Engineer: The target is a flavodoxin from Bacteroidota: MKKTGLFYSFNTHKTAQVAQKIKELWEGDIDEINVEKASDDQLMAYDNYIMGVPTWFDGELPNYWDELVPALEDMNFKGKTFAIFGNGDQKGYPENFGDGVGIMAEIVEKQGGKVIGYTEADDYEFESSRALRDGKFVGLLLDFENQARKNNSRIKNWVKQIANQMVS

The starting design is a 77-residue minibinder: VTLAQKYERGLAFFKAESANGSPIVNEIVEAYEELLAAHRAGDDARVRELLARLAVLRKLNKIENRRRFRRRRGEIR

Co-folded model of the target and the binder:
């Protein structure tokens, strides 16, 4: 049986709210892992990963993710699948919209992981994003400040999409 | 969001971080305070200088945060 882990900070508001909706919609077993307390063993324990990675201002990873990067860069993620989501403010930070999602995607791919859950970028208004590849986002970007009404449908559709793409 | 609002948000964030007594974070707070003053005064040269200084300080802070985390886990001295 393939193991799925949902990794996010339990001390967040918006990210945790999205993670709880993903867990509610998830039809299989899923483990919730608080990244602020995650061991190296837990980071390697899963076949499928759903990661909540918001963007801190100026396009940075949150400290709790950034602190794990050296460990992640020493891991082998071959055969593992990653779906990444993050909240951002496309009008307030249009030059760094969803950058955390893009940064994390690059890290796990460099270590042999497969990133899934690409979403359309055409219903957003921003200047640049590190999550953007060939007109699509490499994950799910959610905007509570400017598009909050769209979040529930975006999450529901994305959960369906990634469940079909994950290693079974 | 205006430039002043972005600088104010940065200042508020690092002021909350400064409770840990980090010298780098204290320098970042001071640089943001000067940045807001320079921006309000229209001193574009000083704004550019302070943004460059902040870029360096924030990189150093990221390195230091990673080292503190590794020390807490017993991975380095």
């Amino acid at each position: 049986m393939k193991k799925t882990g949902l990794f996010y900070s339990f001390n967040t508001h918006k990210t945790a709210q999205v993670a709880q909706k993903i867990k509610e919609l998830w039809e299989g077993d899923i483990d919730e892992i608080n990244v602020e307390k995650a061991s190296d063993d837990q980071l390697m324990a899963y076949d499928n990963y759903i990661m909540g990675v918001p963007t801190w201002f100026d396009g940075e990873l949150p400290n709790y993710w950034d602190e794990l990067v050296p460990a992640l860069e020493d891991m082998n993620f071959k055969g593992k699948t990653f779906a990444i989501f993050g909240n951002g403010d496309q009008k307030g930070y249009p030059e760094n919209f969803g950058d955390g999602v893009g940064i994390m995607a690059e890290i796990v791919e460099k270590q042999g992981g497969k990133v899934i859950g690409y979403t359309e970028a055409d219903d957003y208004e921003f200047e640049s994003s590190r999550a953007l590849r060939d007109g699509k986002f490499v994950g799910l970007l959610l905007d509570f400040e400017n598009q909050a009404r769209k979040n529930n449908s975006r999450i529901k559709n994305w959960v369906k999409q990634i469940a079909n793409q994950m290693v079974s | 969001v205006t430039l002043a609002q972005k600088y104010e948000r940065g200042l508020a964030f690092f002021k909350a971080e400064s409770a840990n007594g980090s010298p780098i974070v204290n320098e970042i707070v001071e640089a943001y305070e000067e940045l807001l003053a320079a921006h309000r005064a229209g001193d574009d040269a000083r704004v550019r200088e302070l943004l460059a200084r902040l870029a360096v300080l924030r990189k150093l802070n990221k390195i230091e945060n990673r080292r503190r985390f590794r020390r807490r886990r017993g991975e380095i001295r």

What is the site like?

Analyst: It is largely acidic. Target D58, E60 and E95 lie in loops alongside the aromatic W56, F57 and Y93, while D40, D66 and E67 sit in helices. The binder faces them mainly with its first and third helices. Every structure and outcome here is a computed prediction, and none has been measured.

Engineer: Binder F14, in helix 1, rests against target F57. What does F14->Y do?

Analyst: It ranks worse than the start and is dropped. The tyrosine still meets F57 but adds no contact, so its hydroxyl may be a polar burden in a greasy spot.

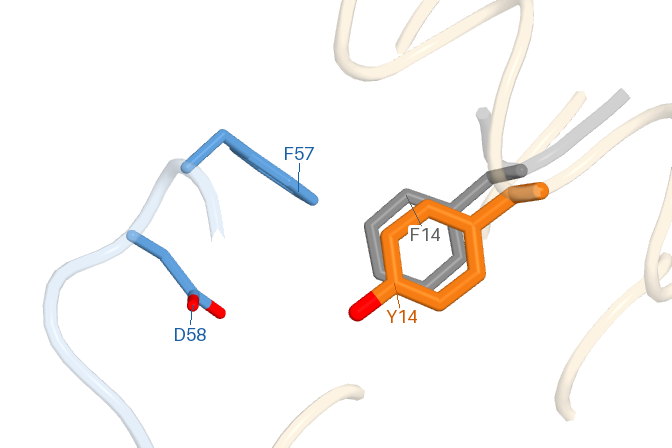
F14->Y is shown by target F57 and D58, with the old side chain gray, the new one orange and target residues blue. Throughout, dashed lines are the polar contacts of just the one model drawn; some don't hold up in repeat predictions, and the text doesn't count them.

Engineer: In helix 3, binder R66 forms a salt bridge with target D66, hydrogen-bonds to its backbone and leans on V69 and P70. How about R66->W?

Analyst: That is predicted to be very harmful, and the binder can no longer be placed reliably. Tryptophan is bulky and uncharged, so it probably cannot replace arginine's grip on the aspartate.

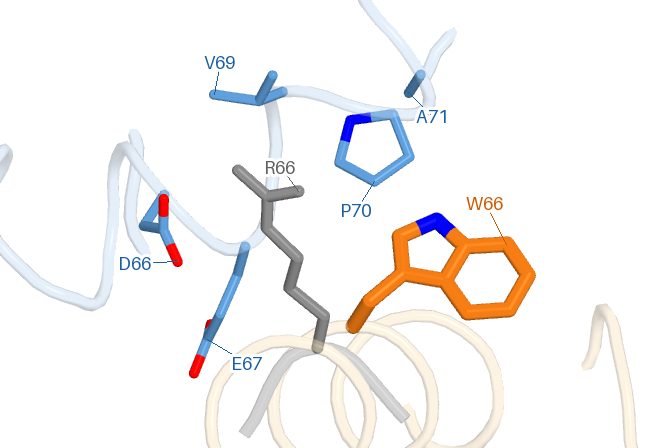
R66->W is shown near target D66, V69 and P70.

Engineer: Binder F69, also in helix 3, lies against target E67 and L68. What about F69->R?

Analyst: This candidate ranks far better and becomes the running best. Arginine keeps both contacts, adds a salt bridge to E67 and hydrogen-bonds to the backbone of target V35 and A38. Elsewhere, binder K6 pairs with target D58, K62 pairs with E60, and V1 reaches Y93. The phenyl ring apparently sat among carboxylate and backbone oxygens that a positive hydrogen-bond donor serves better.

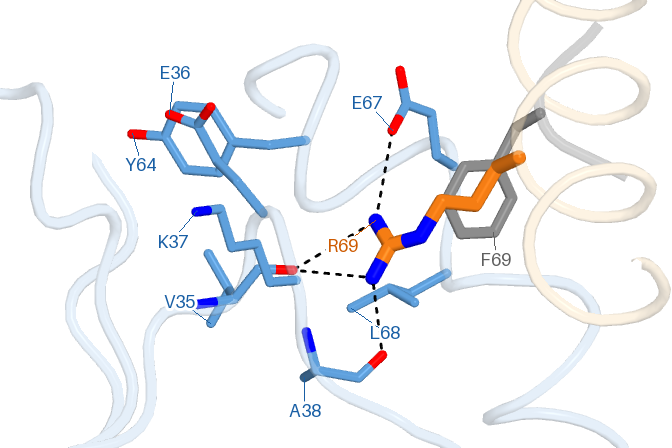
F69->R is shown with target V35, A38, E67 and L68.

Engineer: With R69 in place, binder E75 sits in a loop without any lasting target contact. And E75->R?

Analyst: It ranks worse and is set aside. The arginine finds no stable partner either, so the contacts leave this result unexplained.

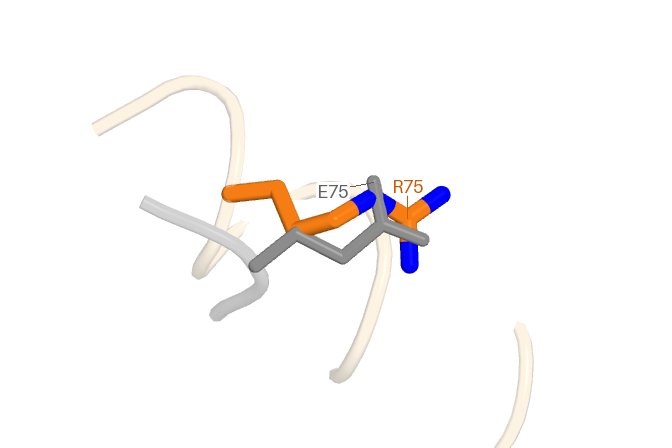
E75->R is shown with no target residue close enough to draw.

Engineer: Binder K6, in helix 1, pairs with target D58 and lies along Y93. What happens with K6->R?

Analyst: The mutation is predicted to be harmless, ranking about level, so the running best keeps lysine. Arginine holds both contacts and also reaches target E95 and the G92 backbone. Binder V1 and R58 gain interactions, but R9 loses its hydrogen bond to target Y93 and R66 its contact with E67. The gains and losses may cancel.

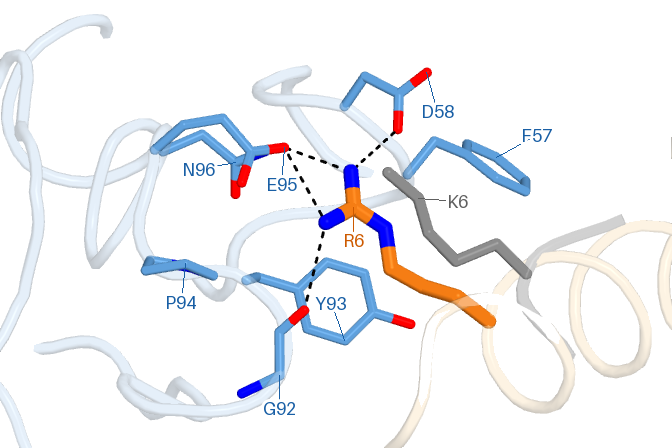
K6->R is shown with target D58, G92, Y93 and E95.

Engineer: Take G10->Y, F13->W and R66->Y together. In helix 1, binder G10 grazes target F57, and F13 nestles against W56 and F57. Binder R66 engages target D66, E67 and P70.

Analyst: The trio ranks far worse, with no dependable binding arrangement. Larger rings could crowd the aromatic patch, and tyrosine gives up the charge pair with target D66, but the blame cannot be assigned to any one mutation.

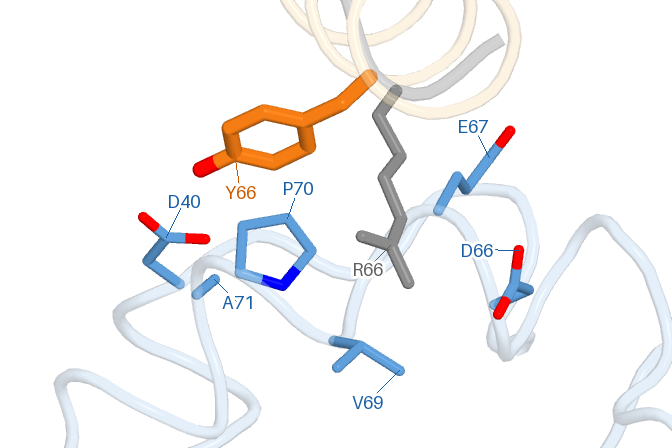
R66->Y is shown near target D66, E67 and P70.

Engineer: Back at binder K6, between target D58 and Y93, how does K6->Y fare?

Analyst: It is predicted to be very harmful, leaving the binder's position uncertain. Since lysine and arginine both work here, a flexible positive side chain that can reach D58 seems to matter more than a ring beside Y93.

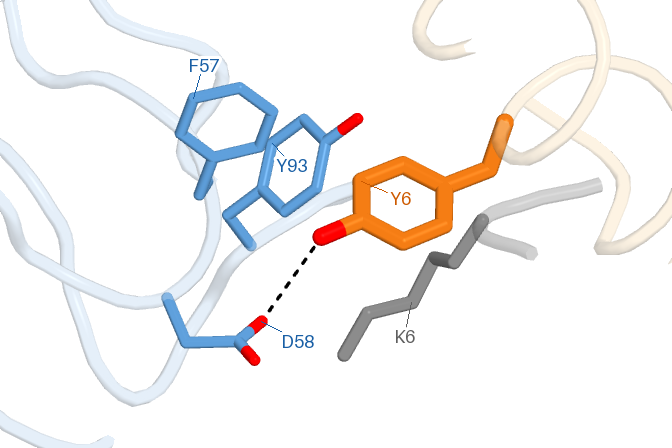
K6->Y is shown with target F57, D58 and Y93.

Engineer: Consider S18->D, N65->R and R66->K in one candidate. Binder S18, in helix 1, has no consistent partner. In helix 3, N65 touches target E67, and R66 holds target D66.

Analyst: Together they rank far worse, and no credible pose emerges. Lysine keeps the charge but lacks arginine's broad hydrogen-bonding head, which might matter. With the other two mutations present, though, lysine itself cannot be judged.

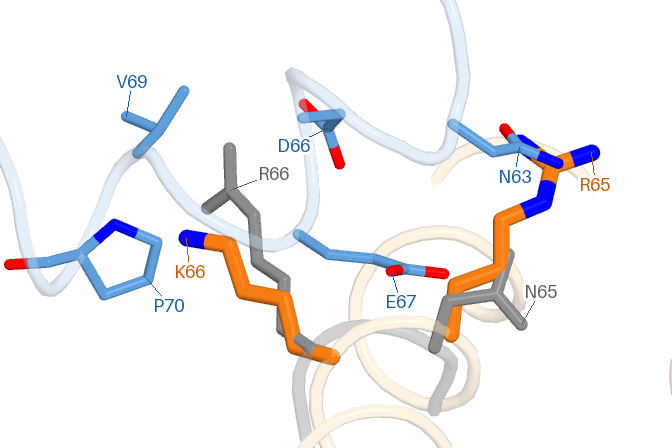
N65->R and R66->K are overlaid on the earlier design's pose, near target N63, D66 and E67.

Engineer: Binder R69 bridges to target E67, contacts L68 and bonds to the V35 and A38 backbone. What comes of R69->I?

Analyst: The candidate ranks far worse. The binder shifts, and isoleucine lies against target E67 and P70 without any of those polar bonds. Binder K6 and K62 also lose their salt bridges, though R58 gains one. As with the original phenylalanine, a hydrophobic side chain seems to leave the nearby oxygens unserved.

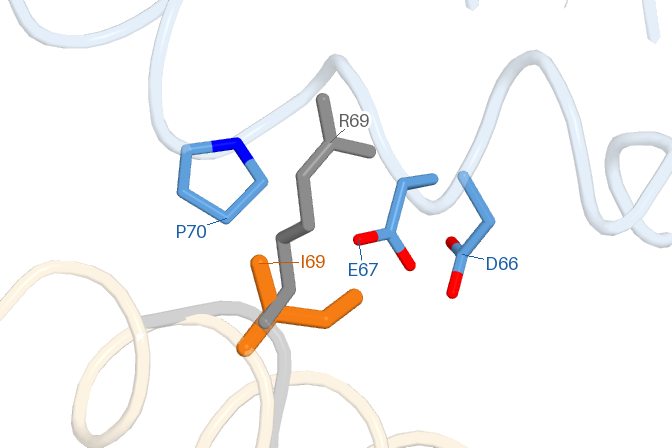
R69->I is shown near target D66, E67 and P70, with the old binder overlaid on the new pose.

Engineer: What of R66->D, at the binder arginine that grips target D66 and touches E67 and P70?

Analyst: Prediction makes it very harmful, and no trustworthy complex forms. It replaces a salt bridge with a negative charge facing target D66 and E67, so repulsion probably adds to the loss.

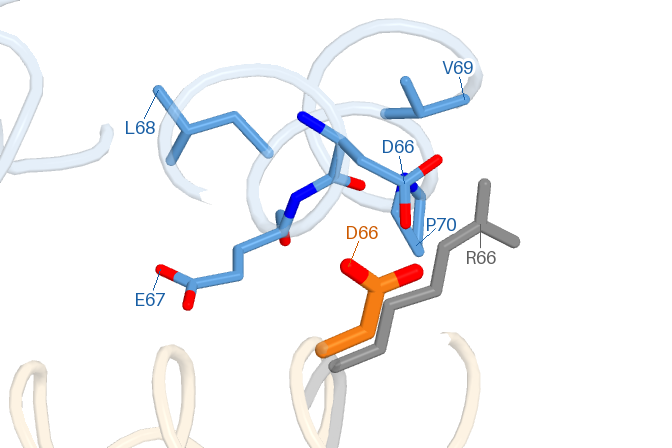
R66->D is overlaid on the earlier design's pose, near target D66, E67 and P70.

Engineer: Binder N65 simply rests against target E67. How does N65->H do?

Analyst: It is predicted to be helpful, and the running best now carries H65 along with R69. Histidine keeps the contact, hydrogen-bonds to E67 and extends to target N63. Its ring likely offers more surface while staying polar enough for these neighbours.

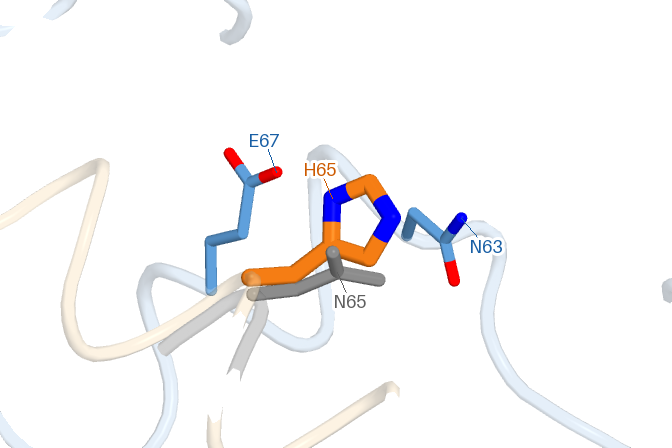
N65->H is shown with target N63 and E67.

Engineer: Binder R70, in helix 3, makes no sustained contact. What about R70->Q?

Analyst: This one ranks worse and is not kept. Glutamine only brushes target P70. Binder K6 trades its D58 salt bridge for a hydrogen bond to the target G92 backbone, while K62 gains bonds to target L61 and N63. The lost bridge or reduced positive charge might contribute, but the contacts give no clear cause.

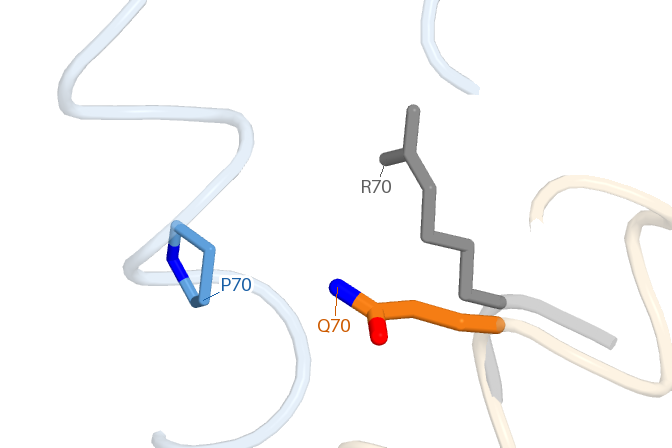
R70->Q is shown beside target P70.

Engineer: And R66->L, where the binder's arginine bonds to target D66 and leans on P70?

Analyst: It ranks far worse, without a convincing placement on the target. Leucine could supply nonpolar contact with the proline, but no salt bridge or hydrogen bond. Taken with tryptophan and aspartate, this suggests that the polar hold on target D66 anchors the helix.

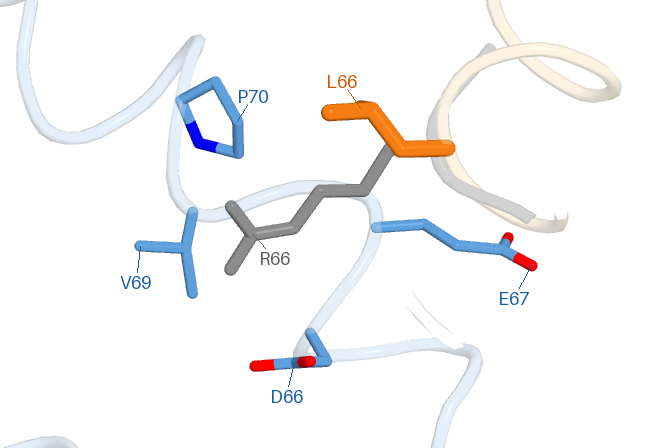
R66->L is shown with target D66, V69 and P70.

Engineer: Binder F13 sits against target W56 and F57. What follows from F13->K?

Analyst: The mutation is predicted to be very harmful. Lysine still touches both rings, and binder K62 even gains hydrogen bonds to target L61 and N63. A thin, charged chain is presumably a poor substitute for a flat aromatic face here, however acidic the wider site is.

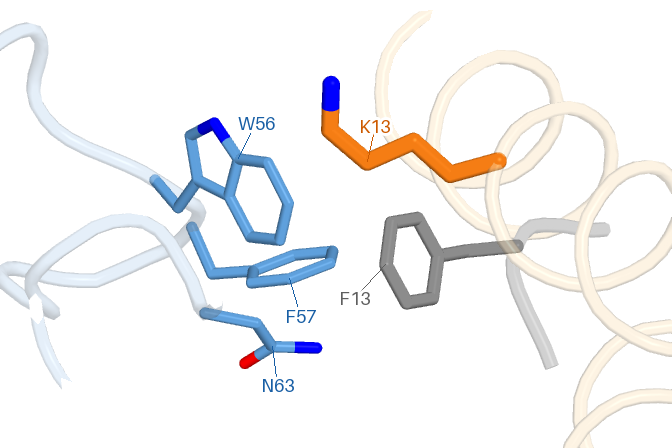
F13->K is shown with target W56, F57 and N63.

Engineer: Now combine K6->R, R70->Q and E75->R. Binder K6 contacts target D58 and Y93, while R70 and E75 have no regular partners.

Analyst: The combination ranks better, and all three enter the running best. R6 keeps D58 and Y93 and adds target E95 and the G92 backbone. Q70 stays free, and R75 just skims target D40. Binder R58 also gains contacts with target D58 and E60, and K62 bonds to the L61 backbone. Singly, these mutations rank level or worse, although K6->R and E75->R were judged without H65. Their effects seem to depend on context, and none can take the credit alone.

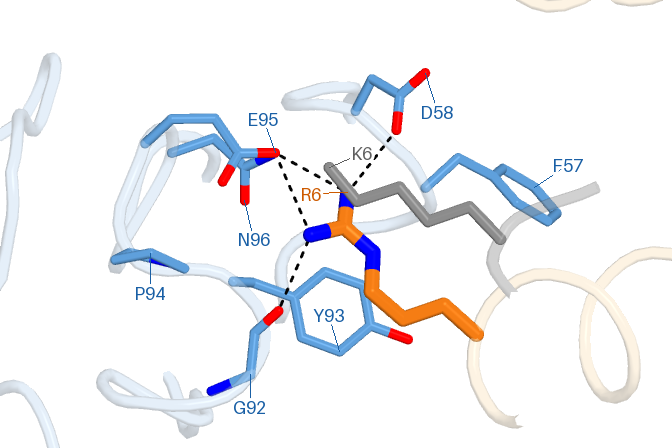
K6->R is shown among target D58, G92, Y93 and E95.

Engineer: What does R69->K do, given the binder arginine's contacts with target V35, A38, E67 and L68?

Analyst: It ranks about the same, so arginine stays. Lysine touches E67 without the salt bridge and hydrogen-bonds to the target E36 backbone instead, while binder Q70 settles against target P70. A long, positive donor that reaches this loop's backbone appears to be enough.

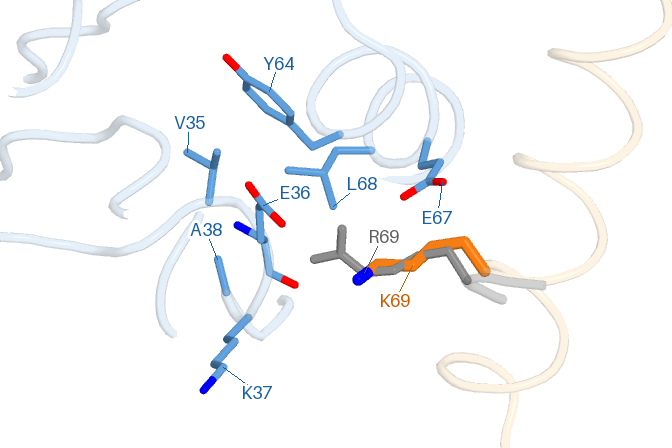
R69->K is shown with target V35, E36, A38 and E67.

Engineer: Binder F14 still lies against target F57. How about F14->L?

Analyst: That ranks far worse. The pose moves, and leucine touches target W56 and F57 while binder F13 loses both. New contacts around binder V1, R6 and R9 do not make up for it. With tyrosine also ranking worse, a plain phenyl ring seems best suited to seating helix 1.

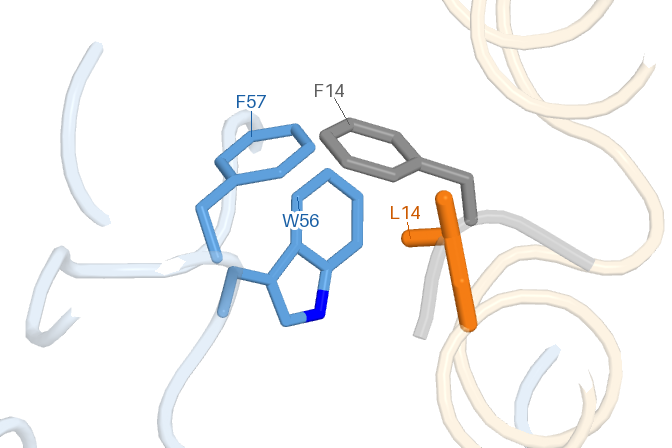
F14->L is shown near target W56 and F57, with the old binder overlaid on the new pose.

Engineer: Which design is best overall?

Analyst: The one carrying K6->R, N65->H, F69->R, R70->Q and E75->R. It ranks far better than the start, with a confidently predicted interface, and its sequence is: VTLAQRYERGLAFFKAESANGSPIVNEIVEAYEELLAAHRAGDDARVRELLARLAVLRKLNKIEHRRRRQRRRGRIR

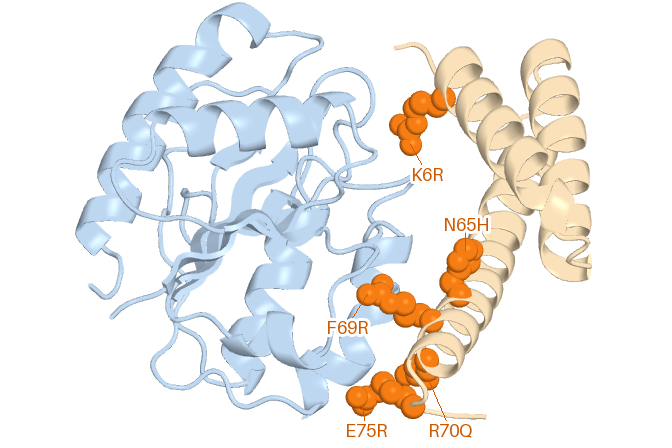
The whole final complex has the target in pale blue, the binder in pale orange and the side chains that differ from the start as orange spheres.

Engineer: So what does this target want from a binder?

Analyst: The predictions favor positive side chains on the acidic surface and phenyl rings on the aromatic patch. On helix 3, they favor arginine at binder position 66 for target D66, arginine or lysine at 69 for E67 and the nearby loop backbone, and histidine at 65 for N63 and E67. Binder R58, K62 and R73 add modelled salt bridges to target D58, E60 and D40, though they are never varied. On helix 1, position 6 suits arginine or lysine near target D58, and F13 and F14 cover target W56 and F57.

They disfavor hydrophobic or acidic replacements at binder 66, hydrophobic residues at 69, tyrosine at 6, lysine at 13, and tyrosine or leucine at 14. Binder Q70 and R75 are favored only in combination with R6, and extra positive charge without a partner brings no predicted benefit on its own.